Q: What is the starting design, and how does it sit on its target?

The target is a DUF4160 domain-containing protein from Azospirillum: MPILARIGNARVYIYADDHNPPHFHVVGPDFNLLVRINDLVTLKGSAPPDTTRKVLDWAADNRPLLALRWIEINGEE

The binder is a nanobody, numbered sequentially along its chain: QVQLQESGGGLVQAGGSLRLSCAASGITFSGYILAWYRQTPGKQRERIAIISTGGDTRYVDSVKGRFTISRDDAKNTMYLQMNSLIPEDTAVYYCNLIELGRGGLETFWGRGTQVTVSS

This is the structural model for those sequences.
């Protein structure tokens, strides 16, 4: 599974065959955070506060890429 | 209310080029991810090119290097430049608008335009 971004010790992924709502995963050594792409709201899990802030700042600047990758990976019809 | 109109299709010899356009009424392209699909008889429709709101593009391998998707949000128009055409490119081509909603994808489709590539 290709990494979409590395932010500190966190890695951002979009998984194949994942279900709605459209989301990405923020994965680190001992944390997993799920974030909705549409509005960047946390769906499940947690990450350290500084990591979460950095990832959400990156995601805000990169939402078009996240949406495109979700559709490419999961948007089959 | 929302209408998508493809144009630029037709008959072309192998090795030739065509430029498809998609124009919209009742909706603005800004804020939507845009895509081109194609379908041959008896096969499932496939997405061949996609462009994000930020201009990032992705292509399937069979058209990469030959086709270019672009958007002009000021003119509310999307394009597909098709170069080095081969008979296997013969299909109905559809324009598609996609928005990532909170619960899933929201989509609009054009009626399609025929492209026929002769040898």
């Amino acid at each position: 599974m290709p990494i979409l971004a590395r932010i500190g010790n966190a890695r951002v992924y979009i998984y194949a065959d994942d279900h709605n709502p459209p989301h990405f995963h923020v994965v680190g050594p001992d944390f997993n955070l799920l974030v909705r792409i549409n509005d960047l709201v946390t769906l499940k899990g947690s990450a350290p506060p500084d990591t979460t802030r950095k990832v959400l700042d990156w995601a805000a600047d990169n939402r078009p890429l996240l949406a495109l990758r979700w559709i490419e990976i999961n948007g089959e019809e | 209310q929302v209408q998508l109109q493809e144009s630029g299709g037709g008959l072309v010899q192998a090795g030739g080029s065509l430029r498809l356009s998609c124009a919209a009424s009742g909706i603005t392209f800004s804020g939507y991810i845009l895509a081109w699909y194609r379908q041959t008889p008896g096969k499932q429709r496939e997405r061949i090119a996609i462009i994000s709101t930020g201009g990032d593009t992705r292509y399937v391998d069979s058209v990469k290097g030959r086709f270019t998707i672009s958007r002009d949000d000021a003119k509310n128009t999307m394009y597909l430049q098709m170069n080095s055409l081969i008979p296997e490119d013969t299909a109905v081509y559809y324009c598609n608008l996609i928005e990532l909603g909170r619960g899933g994808l929201e989509t609009f489709w054009g009626r399609g335009t025929q492209v026929t590539v002769s040898s």

A: Every structure and binding effect here comes from a computational prediction, not from measurement. The nanobody lies against a target helix carrying P64, A67, L68, W70, I71 and E72. Binder I33, I50, I98 and L105 gather around target I71, whose backbone takes a hydrogen bond from framework R47. In CDR2, S52 meets target P64 and L68, and R58 forms a salt bridge with target E72. In CDR3, L100 reaches between the helix and target loop residues P22 and I37, while R102 pairs with target D39.

Q: What does I33V+T53V do?

A: Predicted binding is reduced. In CDR1, binder I33 rests on target A67 and I71, while T53 in CDR2 only grazes target P64. The valines remove a methyl group from the first and a hydroxyl from the second. The variant cannot be placed reliably, and either change could be responsible.

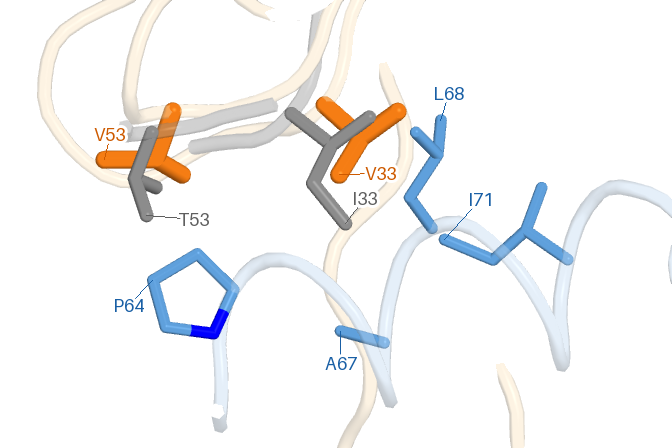
I33V+T53V near target P64, A67, L68 and I71, with old side chains in gray, new ones in orange and target residues in blue. Each close-up shows one of several predicted models, with close polar atoms joined by dashes; the description keeps to bonds found in a majority of the models.

Q: How does I50V+S52G fare?

A: It is inferior by the score, and its position on the target is uncertain. Binder I50 covers target L68 and I71, and S52 sits against P64 and L68. Shrinking both plausibly leaves this nonpolar stretch of helix less well covered.

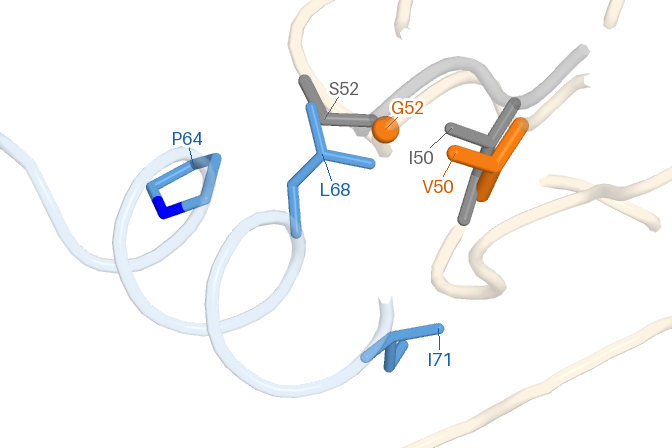
I50V+S52G beside target P64, L68 and I71.

Q: And D56Y+G104S?

A: Predicted affinity decreases. Binder D56 only skims target L65 and L68, and G104 lies at the fringe of target N20 and P22. Such faint contacts do not explain the loss, and there is no dependable model of the new complex.

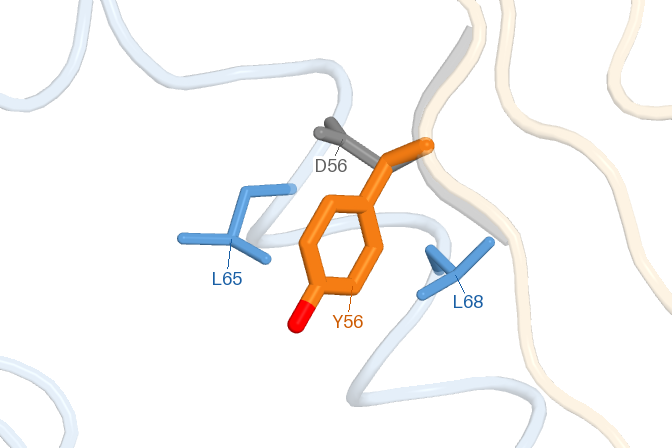
D56Y, overlaid on the earlier design's pose, near target L65 and L68.

Q: What happens with R58N alone?

A: Predicted affinity falls sharply, and no convincing binding arrangement emerges. Binder R58 lies along target L68 and pairs with E72, despite the positive charge of target R69 nearby. Asparagine is shorter and neutral, so it probably forfeits both the packing and the salt bridge.

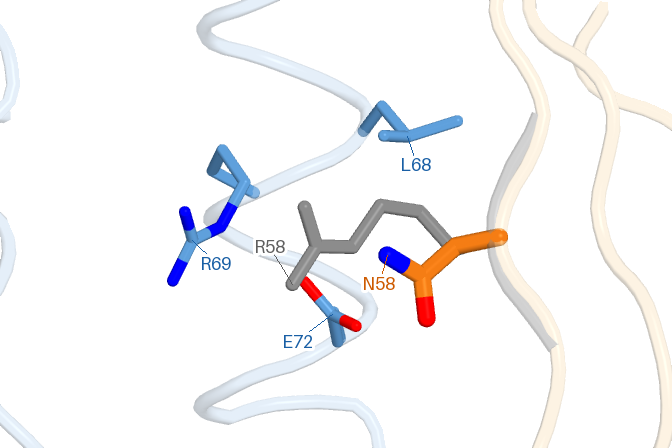
R58N, overlaid on the earlier design's pose, with target L68, R69 and E72.

Q: What about I50M+R58Q?

A: This variant is far inferior by the score. Glutamine reaches further than asparagine but still has no charge to offer target E72, and methionine puts a flexible chain where branched I50 meets target L68 and I71. Without a trustworthy pose, losing the arginine is a likely cause, though methionine may contribute.

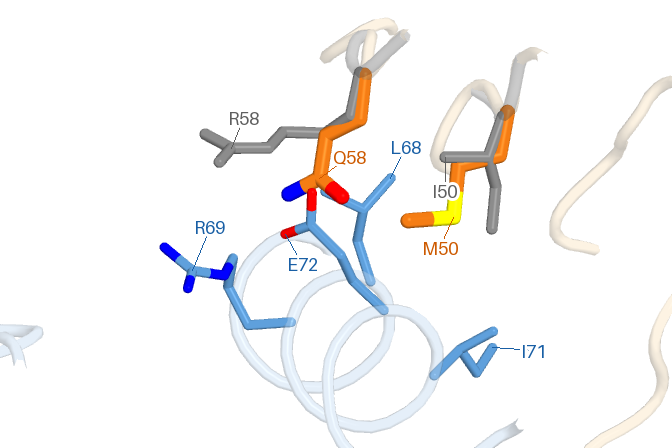
I50M+R58Q, overlaid on the earlier design's pose, with target L68, R69, I71 and E72.

Q: In CDR3, what comes of L105T?

A: Predicted binding is essentially unchanged. Binder L105 touches target I71, whereas the smaller, more polar threonine touches W70. One contact seems to stand in for the other, and the starting design remains the current lead.

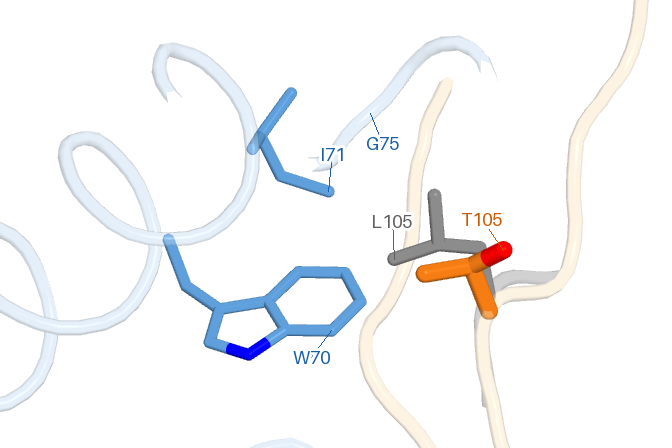
L105T near target W70, I71 and G75.

Q: How does D56V+R58N compare?

A: Predicted binding is greatly reduced, with no reliable placement. Valine offers a nonpolar group where binder D56 brushes target L65 and L68, but asparagine again removes the charged partner of target E72. The result resembles R58N alone, so valine provides no evident rescue.

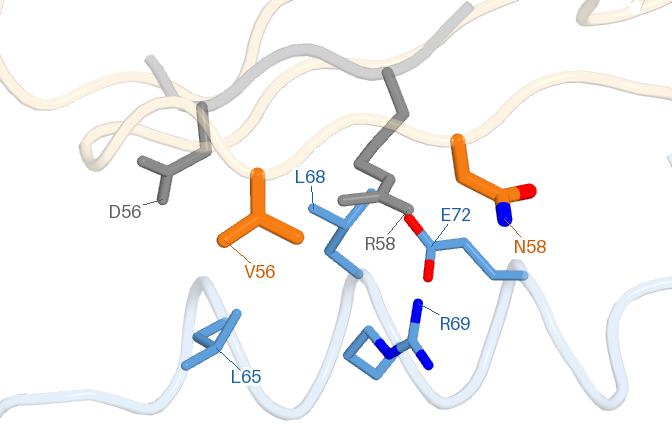
D56V+R58N beside target L65, L68, R69 and E72.

Q: What is the effect of I33L+L100F?

A: Predicted affinity stays about level, so neither change is kept. Binder L33 retains target A67 and I71 and adds L68. Like the leucine it replaces, F100 contacts target P22, I37, A67, W70 and I71 and makes a backbone hydrogen bond to N38, against which it now also packs. The extra contact brings no net gain.

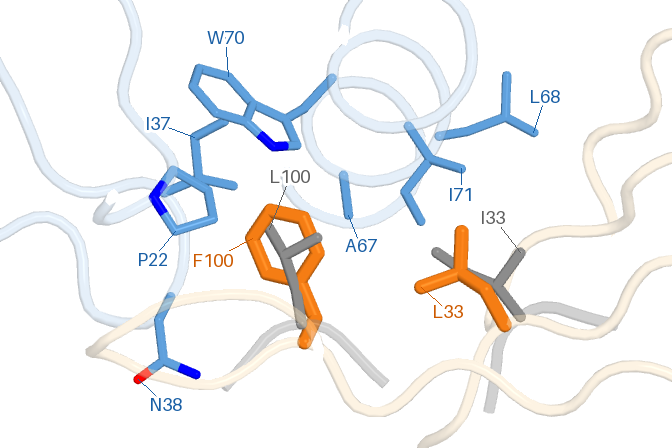
I33L+L100F among target P22, I37, N38, A67, L68, W70 and I71.

Q: What does G101T do?

A: Predicted affinity increases, and this variant becomes the current lead. Binder residue 101 makes only glancing contact with target P22 and N38 as either glycine or threonine, so its contacts do not explain the gain. Threonine allows fewer backbone shapes and may steady CDR3 next to L100.

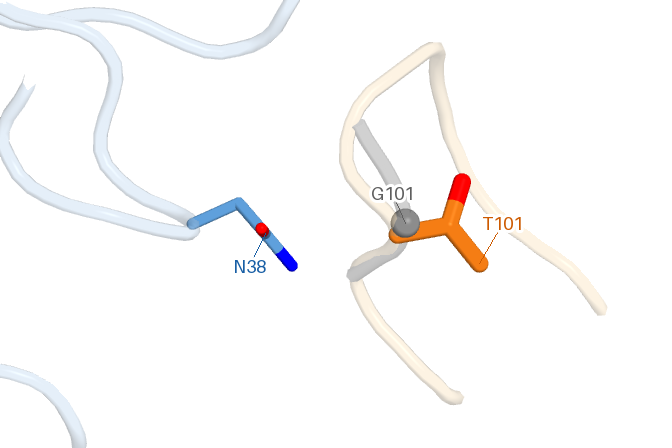
G101T beside target N38.

Q: With T101 in place, how does L100F do by itself?

A: It is inferior to the current lead by the score. Binder L100 now nestles against target P22, I37, N38, A67 and W70. Phenylalanine gives up the packing on N38 but gains I71 and a backbone hydrogen bond to N38. That exchange does not obviously explain the loss; the rigid ring may fit this version of the loop less comfortably.

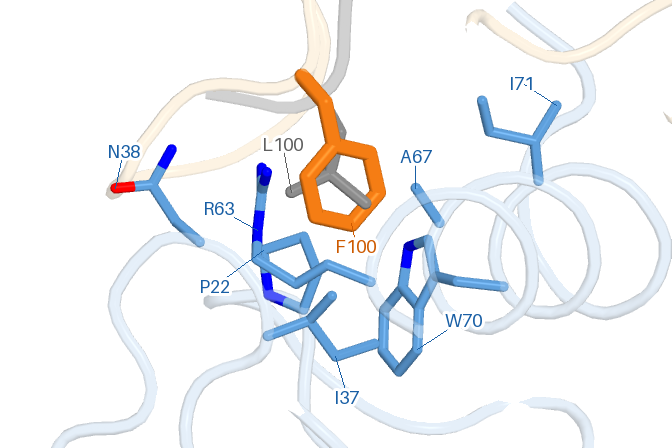
L100F among target P22, I37, N38, R63, A67, W70 and I71.

Q: And I51Y+S52E?

A: Predicted affinity drops steeply, leaving the pose unresolved. Binder I51 hardly reaches target L68, while S52 sits close against P64 and L68. Glutamate would push a larger, charged group onto that nonpolar surface, and tyrosine could distort CDR2. Their effects cannot be separated.

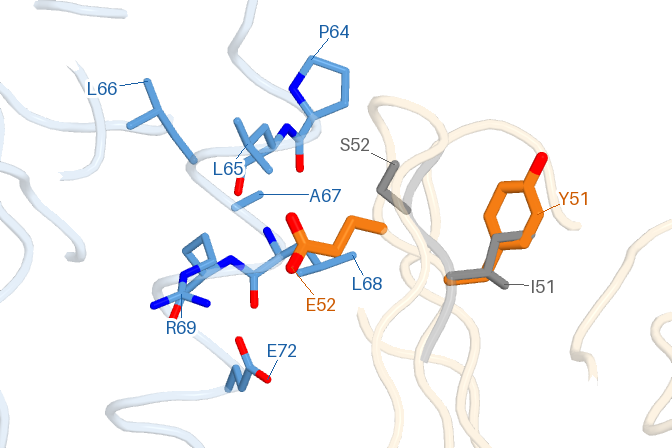
I51Y+S52E, overlaid on the earlier design's pose, along target P64 to R69 and E72.

Q: What follows from R102A?

A: Predicted binding is about the same, and the change is not adopted. Binder R102 leans on target R36 and N38 and forms a salt bridge with D39, whereas alanine keeps only N38. Losing the attraction to D39 may be offset by ending the repulsion from R36.

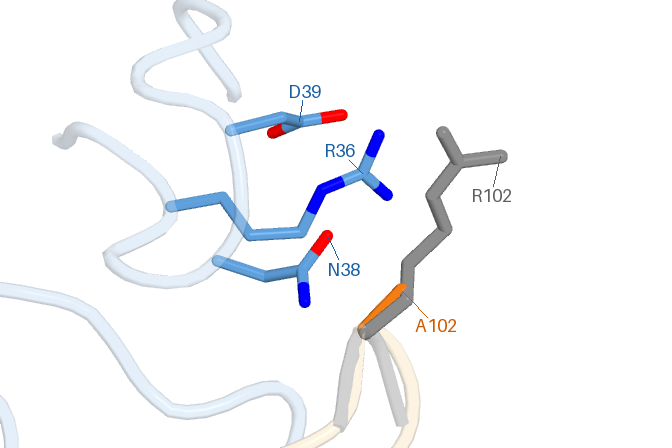
R102A with target R36, N38 and D39.

Q: How does I33V+S52T turn out?

A: It is much inferior by the score and has no credible docked position. Valine shortens the binder side chain facing target A67 and I71, while threonine adds a methyl group against target P64 and L68. Crowding at position 52 is one possibility, but the pair does not isolate it.

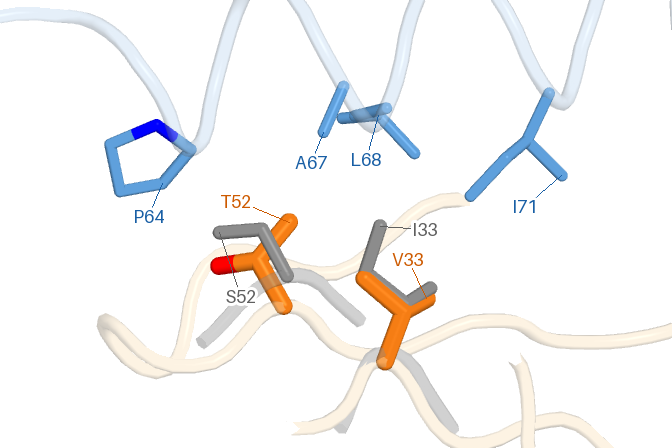
I33V+S52T near target P64, A67, L68 and I71.

Q: What about I50E+I51S?

A: Predicted binding is strongly reduced, and the complex cannot be modelled with confidence. Glutamate would set a charge against target L68 and I71, where binder I50 supplies a hydrocarbon surface. I51 has little contact with the target, but replacing it with serine may weaken the support for CDR2.

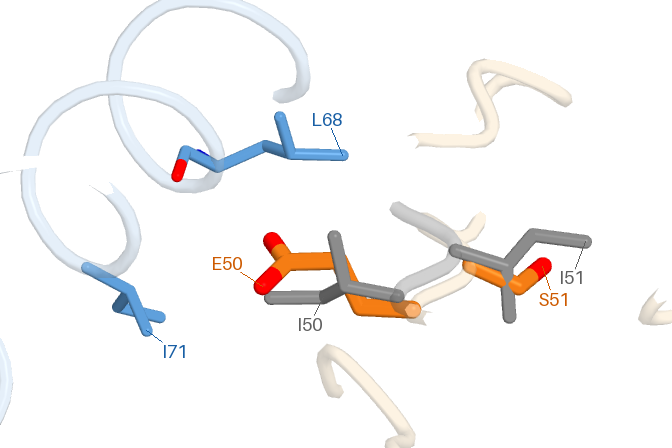
I50E+I51S, overlaid on the earlier design's pose, with target L68 and I71.

Q: What does I33V+G103D give?

A: Predicted binding is improved, and both changes pass into the current lead. Binder V33 keeps target I71 but loses A67, and D103, like the glycine before it, only skirts target N20, P21 and P22. These contacts do not account for the gain. Valine is evidently acceptable here, which suggests that its earlier losses depended on the accompanying changes.

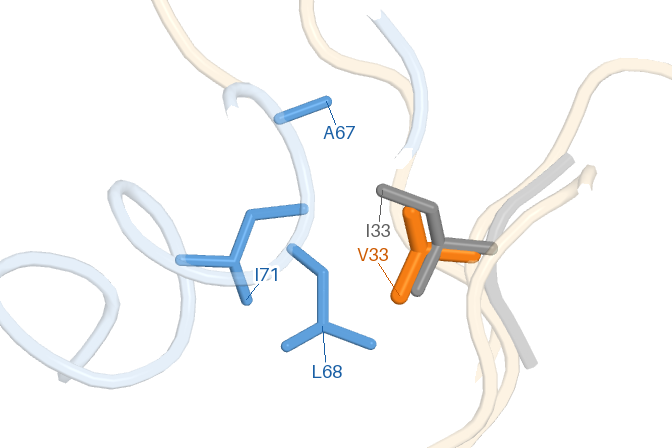
I33V beside target A67, L68 and I71.

Q: How about I50V+R58K?

A: Predicted affinity decreases substantially. Binder V50 holds target L68 but lets go of I71. Lysine loses the arginine's packing on target L68, R69 and E72 and its salt bridge to E72, yet stays near the like charge of R69. Binder S52 also comes away from target P64. Positive charge alone does not seem to preserve this patch, though valine may share the blame.

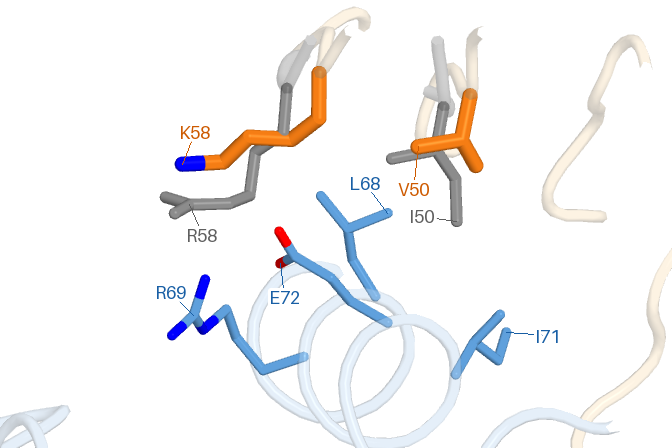
I50V+R58K with target L68, R69, I71 and E72.

Q: What happens with T53S+G54A?

A: The variant is superior by the score and takes over as the current lead. Binder residue 53 remains only marginally in touch with target P64, but A54 now presses on that proline, which glycine merely brushed. Binder V33 also regains target A67. A methyl group against the proline ring is a plausible benefit, although serine may help too.

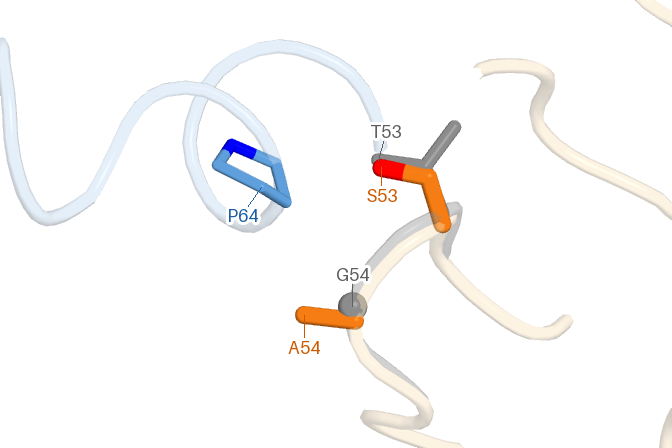
T53S+G54A beside target P64.

Q: And D103E?

A: Predicted affinity shows no real change, so aspartate stays. Either acid remains at the margin of target N20, P21 and P22. Binder R102 recovers a salt bridge to target D39 that the current lead lacks, without any apparent benefit.

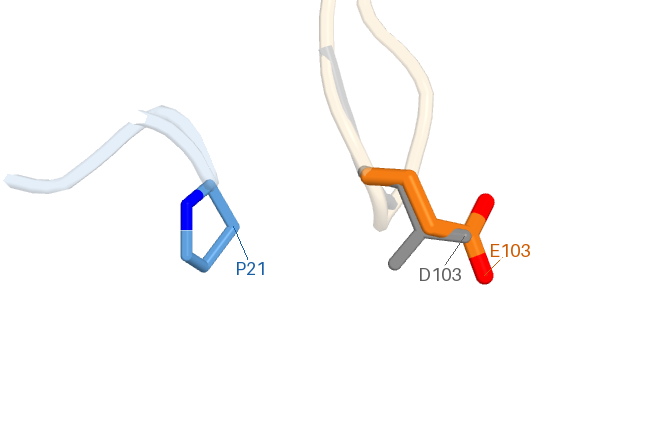
D103E near target P21.

Q: What does I98V+L100F do?

A: Predicted binding is reduced by a wide margin. Binder residue 98 still touches target I71 as valine, and F100 again trades packing on target N38 for I71. The contacts say little about so large a loss. Trimming one side chain while enlarging its neighbor may upset the fit of CDR3.

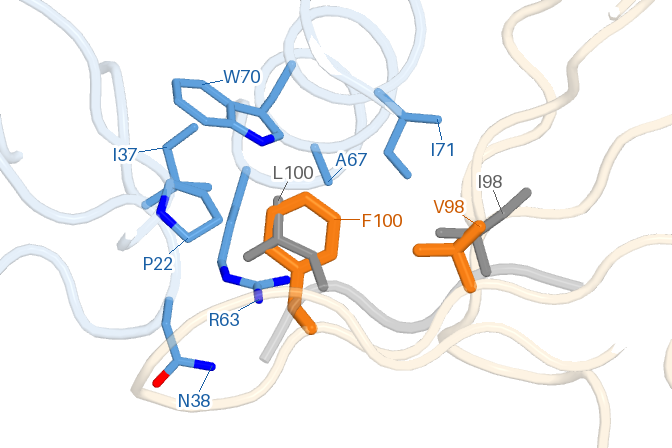
I98V+L100F among target P22, I37, N38, R63, A67, W70 and I71.

Q: Which design comes out best overall?

A: The one carrying I33V+T53S+G54A+G101T+G103D. It is far superior to the start by the score, and its predicted interface is moderately confident. In that model, framework R47 hydrogen-bonds to the backbone of target E72, and framework Y37 touches target E77.

Its sequence is: QVQLQESGGGLVQAGGSLRLSCAASGITFSGYVLAWYRQTPGKQRERIAIISSAGDTRYVDSVKGRFTISRDDAKNTMYLQMNSLIPEDTAVYYCNLIELTRDGLETFWGRGTQVTVSS

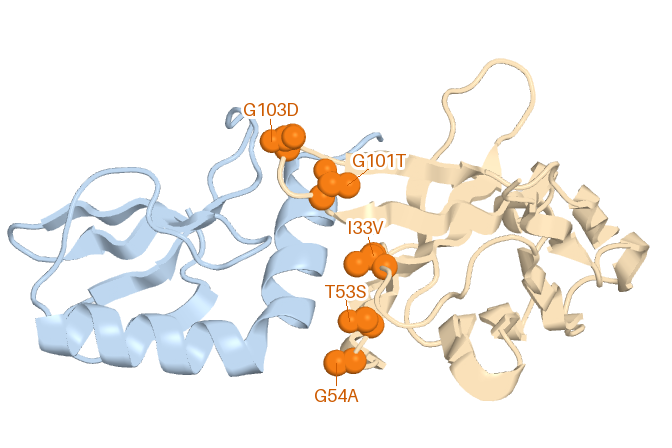
The whole final complex, with the target in pale blue, the binder in pale orange and side chains that differ from the start as orange spheres.

Q: What does this target want from a binder?

A: The predictions favor close, nonpolar coverage of the target helix around P64, A67, L68, W70 and I71. That means medium aliphatic side chains at binder position 33, isoleucine at 50 and 98, and leucine at 100, reaching toward target P22 and I37. Near target P64, they favor serine at 52 and the small pair S53 and A54. The clearest requirement is arginine at 58, which both packs on the helix and pairs with target E72.

Along CDR3, T101 is favored, as is D103 together with V33, although neither makes much contact. Binder positions 102 and 105 tolerate smaller residues, and the salt bridge to target D39 appears dispensable.

The predictions argue against replacing R58, and against phenylalanine at 100, which is at best neutral. Every variant altering I50 or S52 also loses predicted affinity, though always with a second change present, so shrinking these residues, crowding them or giving them a charge is best avoided.